Side-chain changes in a minibinder against an archaeal DUF192 domain-containing protein

The binder covers a largely hydrophobic surface of this archaeal DUF192 domain-containing protein, formed by several strands and the loops beside them. It is a 73-residue minibinder with three helices and a long loop between the first two. All structures and effects below come from a structural model and, though plausible, have not been tested by experiment.

Target sequence: MIQNKTKNKILTDESKLLSNPWEQSKGLMFSKKKGDYGLIFDFGKERQVSLHMFFVFYSIDVLFLDSNKKVVDMKQGFKPFTTYTAKKRVKYVLELPNKVISLTNTSLGDLISIK

Starting binder sequence: NSEEEEEEIAEALEKGAYRMFEVEDGNLIEGVEREKRFFERLAEENAGNPRRQRIFRSAAERLEKALERLRAQ

The two are predicted to dock like this:
């Protein structure tokens, strides 16, 4: 479960933590269930991160977290065949279903809980 | 990589659900070049499986097209 503690909202009920390069490369073999499914990328330390959507055929929302799990950058409606470079160095990237950020009123500075 | 892991990657590519991240230095072009070489290697290693080889070759070709676009910016 991924929760926005600041807004007291659930971002997703189900989630998968990906903490090594191999898991991060293949983290897309999950079936979607009722209640949306989130992917959590843990890079171990704060890093400069760039993402691409060259193999993803639907839009997603993305949260970028520092080592304290505070939202330091966001990408809403991240479209297929585009790229994005995080504006801050980050330890976590959360890939969320489209529109989750707007539906939960998630904002920069919010604190995220990952269980 | 095991054959099970390579099959999982191939299935994700077919479903349009494969994701990869580029970390360190923010050099997206170099990261995509590494991904392209990764898929070229997988295609070579899967010559005995025409379906997977085709999928990995197609992934590398898609990244080459993406690189052309990125380099033109």
């Amino acid at each position: 479960m991924i929760q926005n503690k600041t807004k007291n909202k659930i971002l997703t009920d189900e989630s998968k933590l990906l903490s090594n390069p191999w898991e991060q490369s293949k983290g897309l073999m999950f079936s979607k269930k009722k209640g949306d499914y989130g992917l959590i990328f843990d890079f171990g330390k704060e890093r400069q991160v760039s993402l691409h959507m060259f193999f993803v055929f639907y839009s997603i929302d993305v949260l970028f977290l520092d080592s304290n799990k505070k939202v330091v950058d966001m990408k809403q409606g991240f479209k297929p065949f585009t790229t994005y470079t995080a504006k801050k160095r980050v330890k976590y990237v959360l890939e969320l279903p489209n529109k989750v950020i707007s539906l939960t009123n998630t904002s920069l500075g919010d604190l995220i809980s990952i269980k | 990589n095991s054959e099970e892991e390579e099959e999982e990657i191939a299935e994700a590519l077919e479903k349009g659900a494969y994701r990869m991240f580029e970390v360190e230095d923010g050099n997206l072009i170099e990261g995509v070049e590494r991904e392209k070489r990764f898929f070229e290697r997988l295609a070579e290693e899967n010559a005995g499986n025409p379906r997977r080889q085709r999928i990995f070759r197609s992934a590398a070709e898609r990244l080459e097209k993406a690189l052309e676009r990125l380099r033109a910016q």

Mutations always refer to the binder. Each mutant is built on and compared with the working design, the best sequence up to that point, and its mutations are discarded unless stated otherwise.

F39L, in the second helix, sharply lowers predicted affinity. The original phenylalanine packs against target Phe55, and the mutant cannot be placed reliably on the target. Leucine is still hydrophobic, so the size or flat face of the ring probably matters.

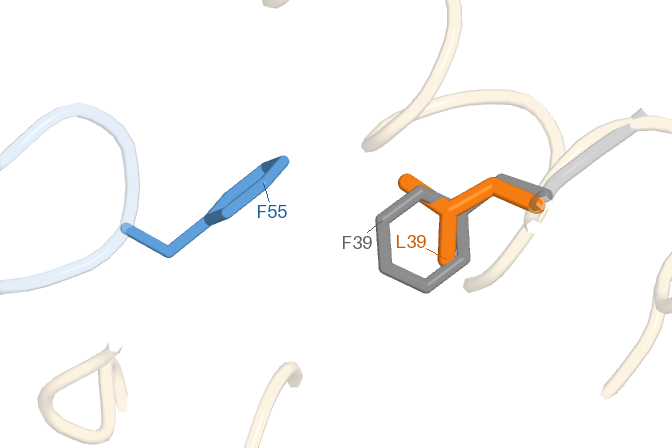
F39L overlaid on the earlier pose near target Phe55, with the old side chain in gray, the new one in orange and target residues in blue. Here and below, any dashes link polar atoms that lie close in one sampled model; the discussion ignores those that don't recur across predictions.

With E5R, in the first helix, predicted affinity is essentially unchanged. The glutamate lies against target Trp22 and hydrogen-bonds to it, while arginine keeps only the packing. Neither that bond nor the sign of the charge seems important.

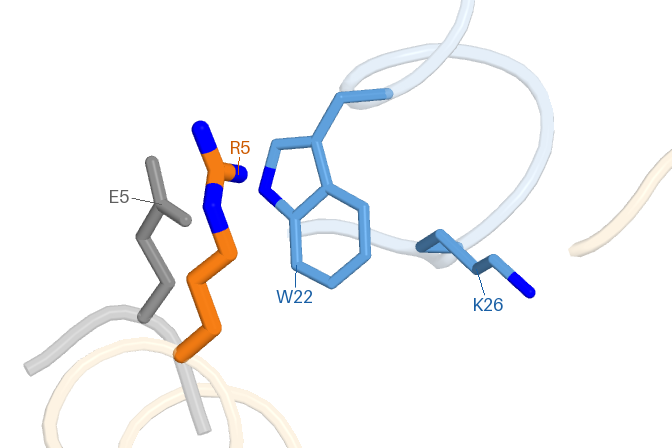
E5R beside target Trp22 and Lys26.

The loop mutation G16Q is strongly disfavored by the calculation. Binder Gly16 forms a backbone hydrogen bond with target Phe57, and with glutamine no dependable binding mode emerges. The loop may need a conformation, or a closeness of approach, that only glycine allows.

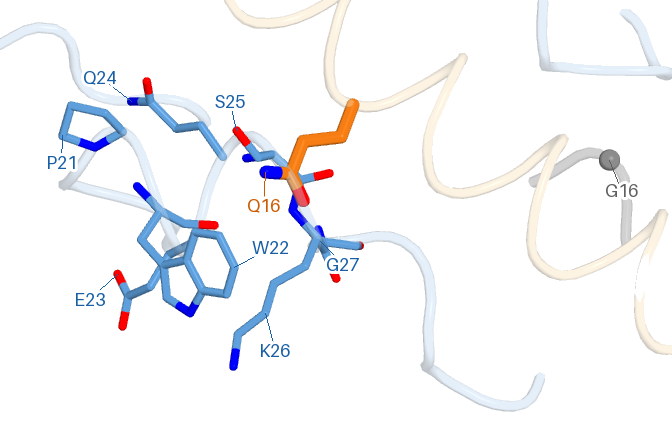
G16Q overlaid on the earlier pose, with target residues Pro21 through Gly27.

At the next loop position, A17E increases predicted affinity. Alanine rests on target Leu28; glutamate lies against Ser31 instead and keeps the backbone hydrogen bond to Phe55. Binder Arg19 also gains packing on target Phe41, and binder Arg62 on target Phe81. A polar side chain may suit this serine- and lysine-bearing edge of the site, although no salt bridge from the glutamate appears. A17E enters the working design.

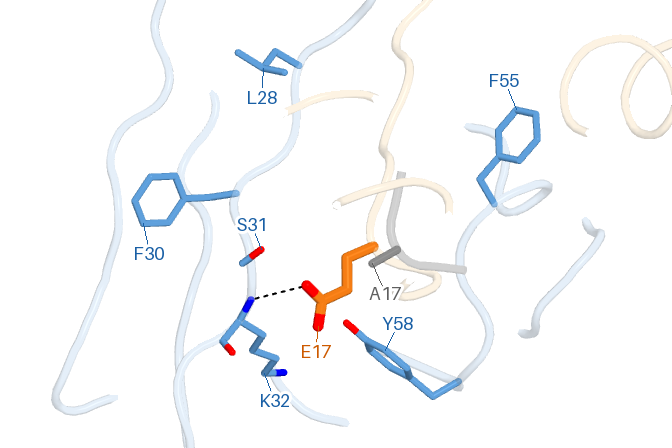
A17E among target Leu28, Phe30, Ser31, Lys32, Phe55 and Tyr58.

A66G, in the third helix, makes little difference to predicted affinity. The alanine methyl contacts target Phe54 and Phe81, which glycine hardly reaches, and binder Glu17 loses its backbone bond. Binder Arg62 trades its hydrogen bond to target Phe54 for packing on Phe54 and Phe57, which may compensate.

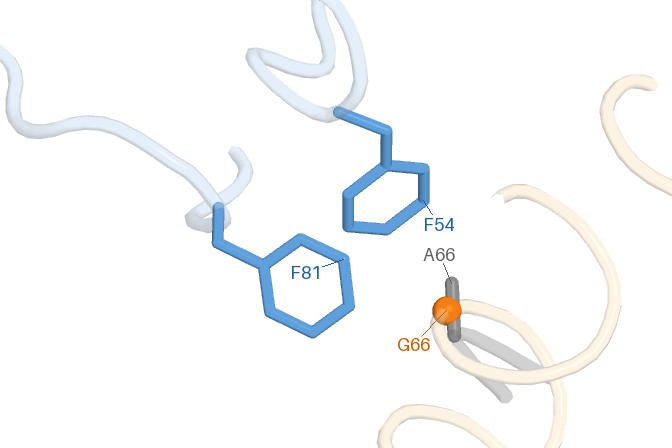
A66G facing target Phe54 and Phe81.

Predicted affinity decreases when E17D is combined with E35S. In the loop, aspartate keeps the backbone bond to target Phe55 and exchanges the Ser31 contact for a hydrogen bond to Tyr58. In the second helix, serine loses the hydrogen bond that binder Glu35 makes to target His52, presumably because it is too short. That loss is a plausible cause, but the two mutations are not separated here.

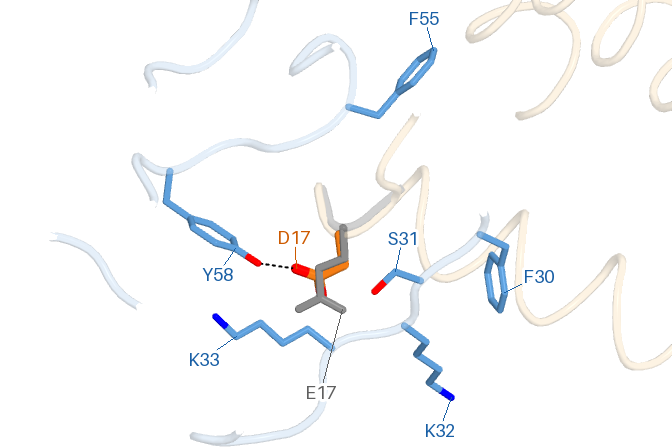
E17D near target Phe30 through Lys33, Phe55 and Tyr58.

The loop pair G16F and F21L gives a far lower predicted affinity, and the model finds no convincing complex. In the working design, Gly16 bonds to the backbone of target Phe57, while binder Phe21 sits among target Phe41, Phe43, Val49, Leu51 and Val93. Leucine might fill that patch less well, but replacing the glycine alone was already damaging, so its own effect is unknown.

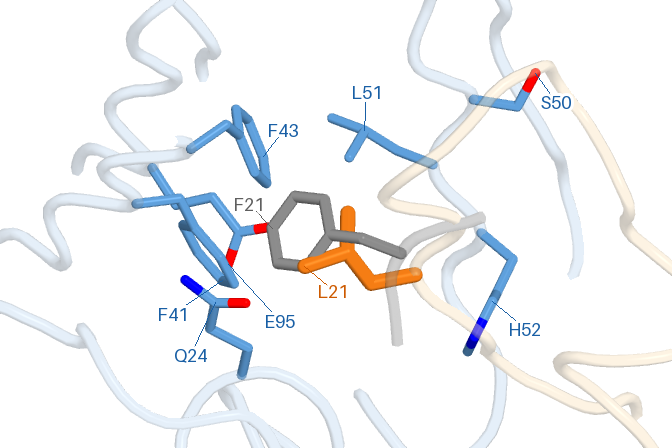
F21L with target Phe41, Phe43, Leu51, His52 and nearby residues.

E17L together with Y18W, also in the loop, is heavily disfavored by the calculation. Leucine contacts target Met29 in place of Ser31. Tryptophan still lies against target Lys26 and Phe55 and adds Ser25, but lacks the tyrosine's hydrogen bond to the Lys26 backbone. Binder Arg19 also leaves target Leu39 and Phe41. The bulkier ring or the loss of polarity at position 17 may unsettle the loop.

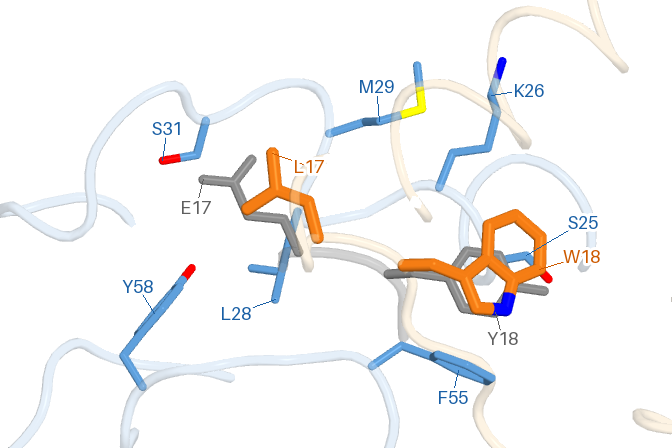
Y18W and E17L near target Ser25, Lys26, Leu28, Met29 and Phe55.

Combining F21V in the loop with L63H in the third helix causes a large decrease in predicted affinity. No trustworthy placement remains. Valine offers much less surface to the patch around target Phe41 and Phe43, and histidine puts a polar ring where binder Leu63 meets target Phe54 and Phe55. Either change could be responsible.

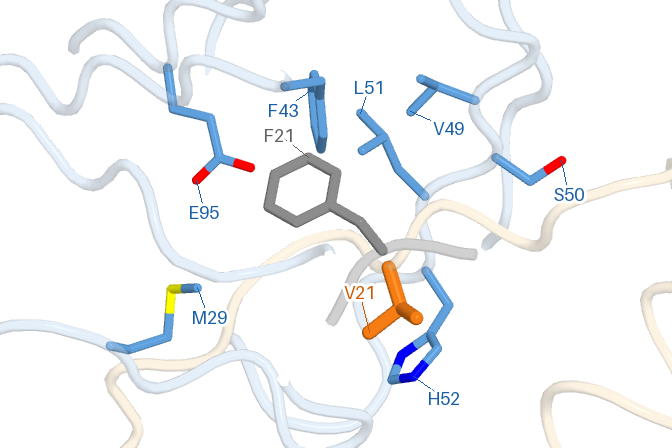
F21V overlaid on the earlier pose, with target Phe43, Val49, Leu51 and neighbors.

E17N leaves predicted affinity about where it was. Asparagine retains the backbone bond to target Phe55, packs against Lys34 and Tyr58 in place of Ser31, and hydrogen-bonds to Tyr58. Since a neutral amide does as well as glutamate, the earlier gain over alanine seems to reflect polarity more than negative charge.

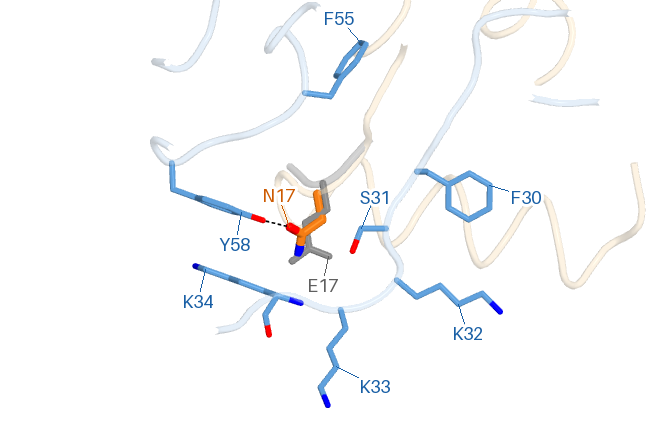
E17N alongside target Phe30 through Lys34, Phe55 and Tyr58.

The calculation neither favors nor disfavors the loop mutation E22Y. Glutamate makes a backbone hydrogen bond with target Ser50. In a shifted pose, tyrosine bonds to target Gly27 and Arg47 and lies against them as well as Phe43 and Val49. Binder residues 17 and 18 lose hydrogen bonds in the move, so gains and losses may cancel.

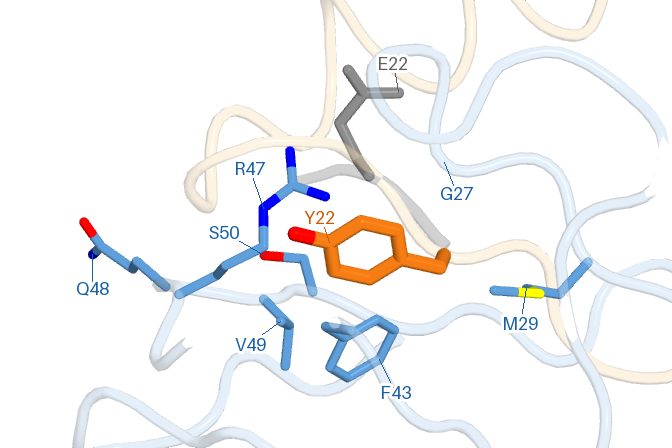
E22Y with target Gly27, Phe43, Arg47, Val49 and neighbors.

For R62Q, in the third helix, predicted affinity is again similar. Arginine hydrogen-bonds to the backbone of target Phe54 and contacts Phe55 and Phe81; the shorter glutamine keeps only Phe55. Binder Tyr18 meanwhile gains a backbone bond to target Phe55. The arginine's extra reach appears dispensable.

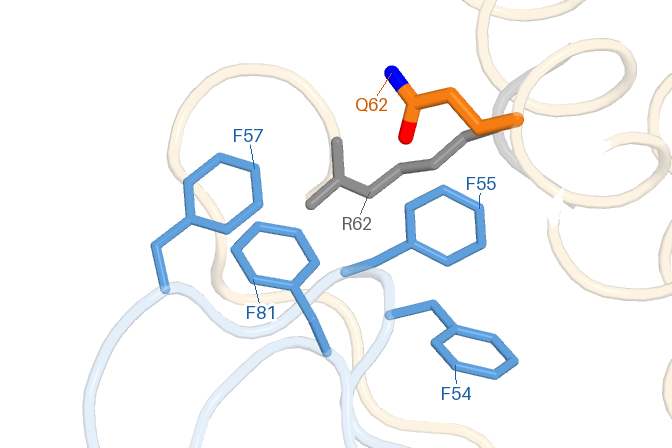
R62Q next to target Phe54, Phe55, Phe57 and Phe81.

Predicted affinity falls steeply with A59E, in the same helix. The alanine sits directly against target Phe55, and the mutant has no well-defined position on the target. A larger, charged side chain probably cannot fit against this ring without crowding it or burying a carboxylate.

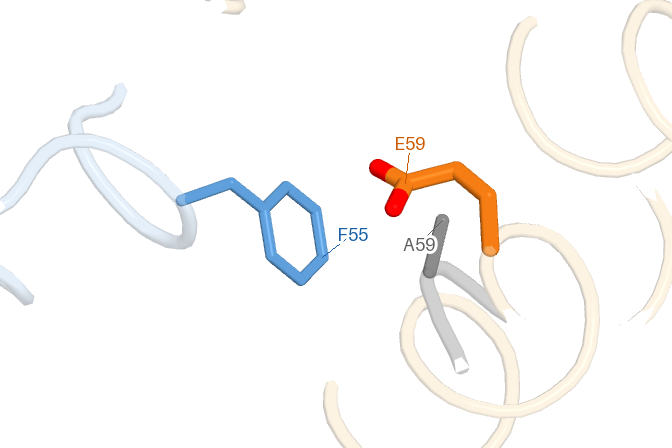
A59E overlaid on the earlier pose, beside target Phe55.

E35A, in the second helix, also makes predicted affinity much lower. Alanine cannot replace the glutamate's hydrogen bond to target His52 and makes no consistent contact of its own. Packing is lost elsewhere too, including that of binder Leu70 on target Phe54. This single mutation suggests that the bond helps seat the binder, and that E35S contributed to the earlier decrease.

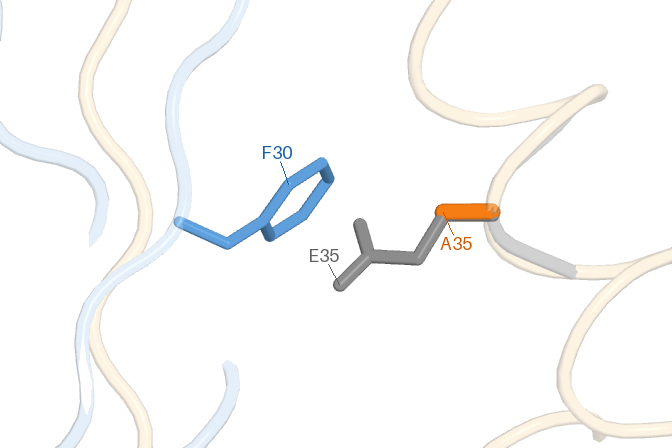
E35A with target Phe30, the previous binder overlaid on the new pose.

I9L in the first helix, paired with F39A in the second, is strongly disfavored by the calculation. Binder Ile9 normally contacts target Lys26 and Leu28, and binder Phe39 contacts target Phe55, but the mutant yields no reliable complex. Given the result for F39L, removing the ring could be explanation enough; the effect of I9L remains open.

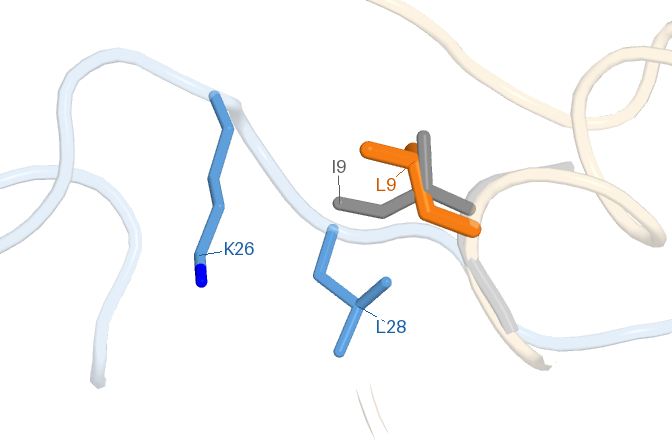
I9L overlaid on the earlier pose, near target Lys26 and Leu28.

With E22P in the loop, predicted affinity is higher. The pose shifts, and proline settles against target Phe41, Phe43 and Leu51. The backbone bond to target Ser50 passes from binder residue 22 to Val23, and binder Tyr18 exchanges its bond to the target Lys26 backbone for a backbone bond with Phe55. Tyrosine at position 22 also reached Phe43 without benefit, so proline's compact shape and stiffening of the loop may be what counts. E22P joins A17E in the working design.

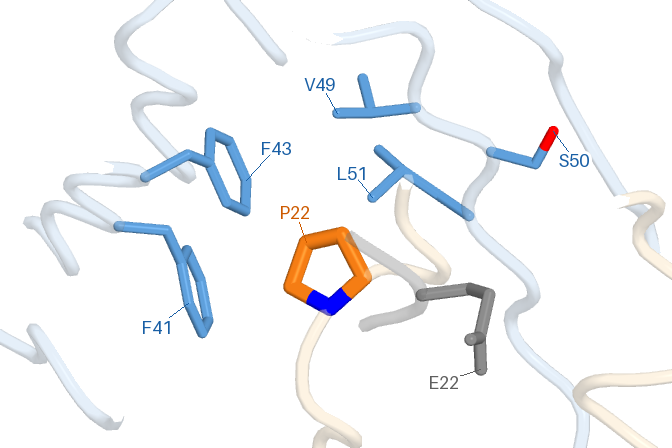
E22P with target Phe41, Phe43, Val49, Ser50 and Leu51, the previous binder overlaid on the new pose.

Y18F in the loop and V32M in the second helix are together favored by the calculation. Phenylalanine preserves the tyrosine's contacts with target Phe30 and Phe55, including the backbone bond, and adds Leu28. Methionine packs against target His52 and Phe54, which valine only grazed, while binder Leu63 loses contact with Phe54. Dropping a hydroxyl in nonpolar surroundings and extending a short side chain could both help, and the credit cannot be divided. Both mutations are carried forward.

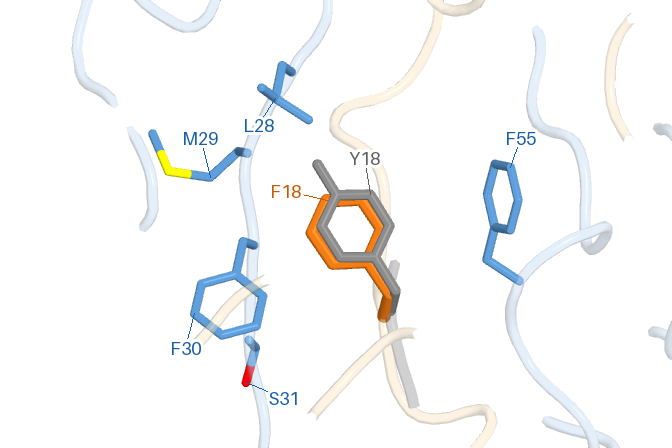
Y18F among target Leu28 through Ser31 and Phe55.

The loop mutations E17P and F21V together decrease predicted affinity greatly. Glu17 by now touches the target only lightly, as does its proline replacement. Binder Phe21 packs on target Leu18, Phe41 and Phe43, whereas valine leaves these and merely brushes other residues. The pose moves, and hydrogen bonds from binder Gly16 to target Phe57 and binder Arg19 to target Tyr58 disappear. Proline may distort the backbone, valine may underfill the patch, or both.

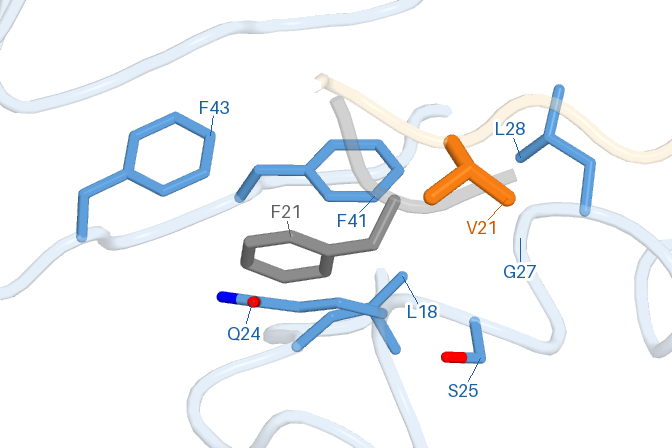
F21V near target Leu18, Gln24, Ser25, Leu28, Phe41 and Phe43.

The best design overall carries A17E, Y18F, E22P and V32M. Its predicted affinity is far higher than that of the starting binder, and its interface is modelled with confidence.

Final binder sequence: NSEEEEEEIAEALEKGEFRMFPVEDGNLIEGMEREKRFFERLAEENAGNPRRQRIFRSAAERLEKALERLRAQ

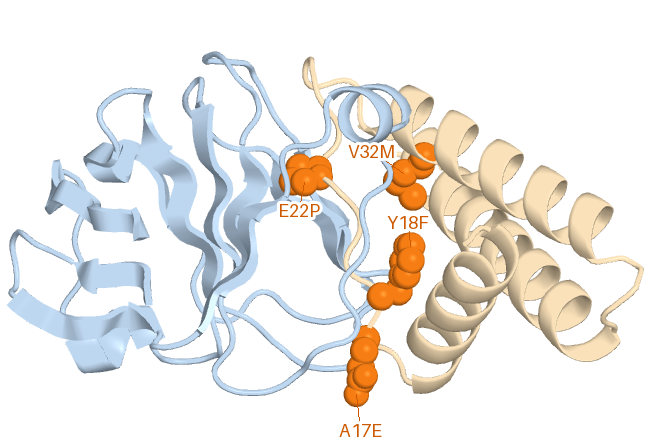
The whole final complex, with the target in pale blue, the binder in pale orange and side chains that differ from the start as orange spheres.

The predictions favor a binder that encloses target Phe55 in nonpolar side chains of the right size: an aromatic ring at binder position 39, a small alanine at 59, and probably leucine at 63. Phenylalanine at 18, also on Phe55, and methionine at 32, reaching target His52 and Phe54, are favored as a pair. Binder Glu35 supplies a hydrogen bond to His52 that appears worth keeping.

In the binder loop, which makes backbone hydrogen bonds to target Phe57, Phe55, Ser50 and Gln48, the calculation favors glycine at 16, a polar residue such as glutamate or asparagine at 17, and proline at 22. That proline shares the hydrophobic patch around target Phe41 and Phe43 with binder Phe21. Every mutant with a smaller residue at 21 fares much worse in the predictions, though each also carries a second mutation.

Binder positions 5, 62 and 66 tolerate the substitutions tried. The changes the predictions argue against are adding a side chain at 16, placing a large charged residue at 59, shrinking the ring at 39 and shortening the glutamate at 35.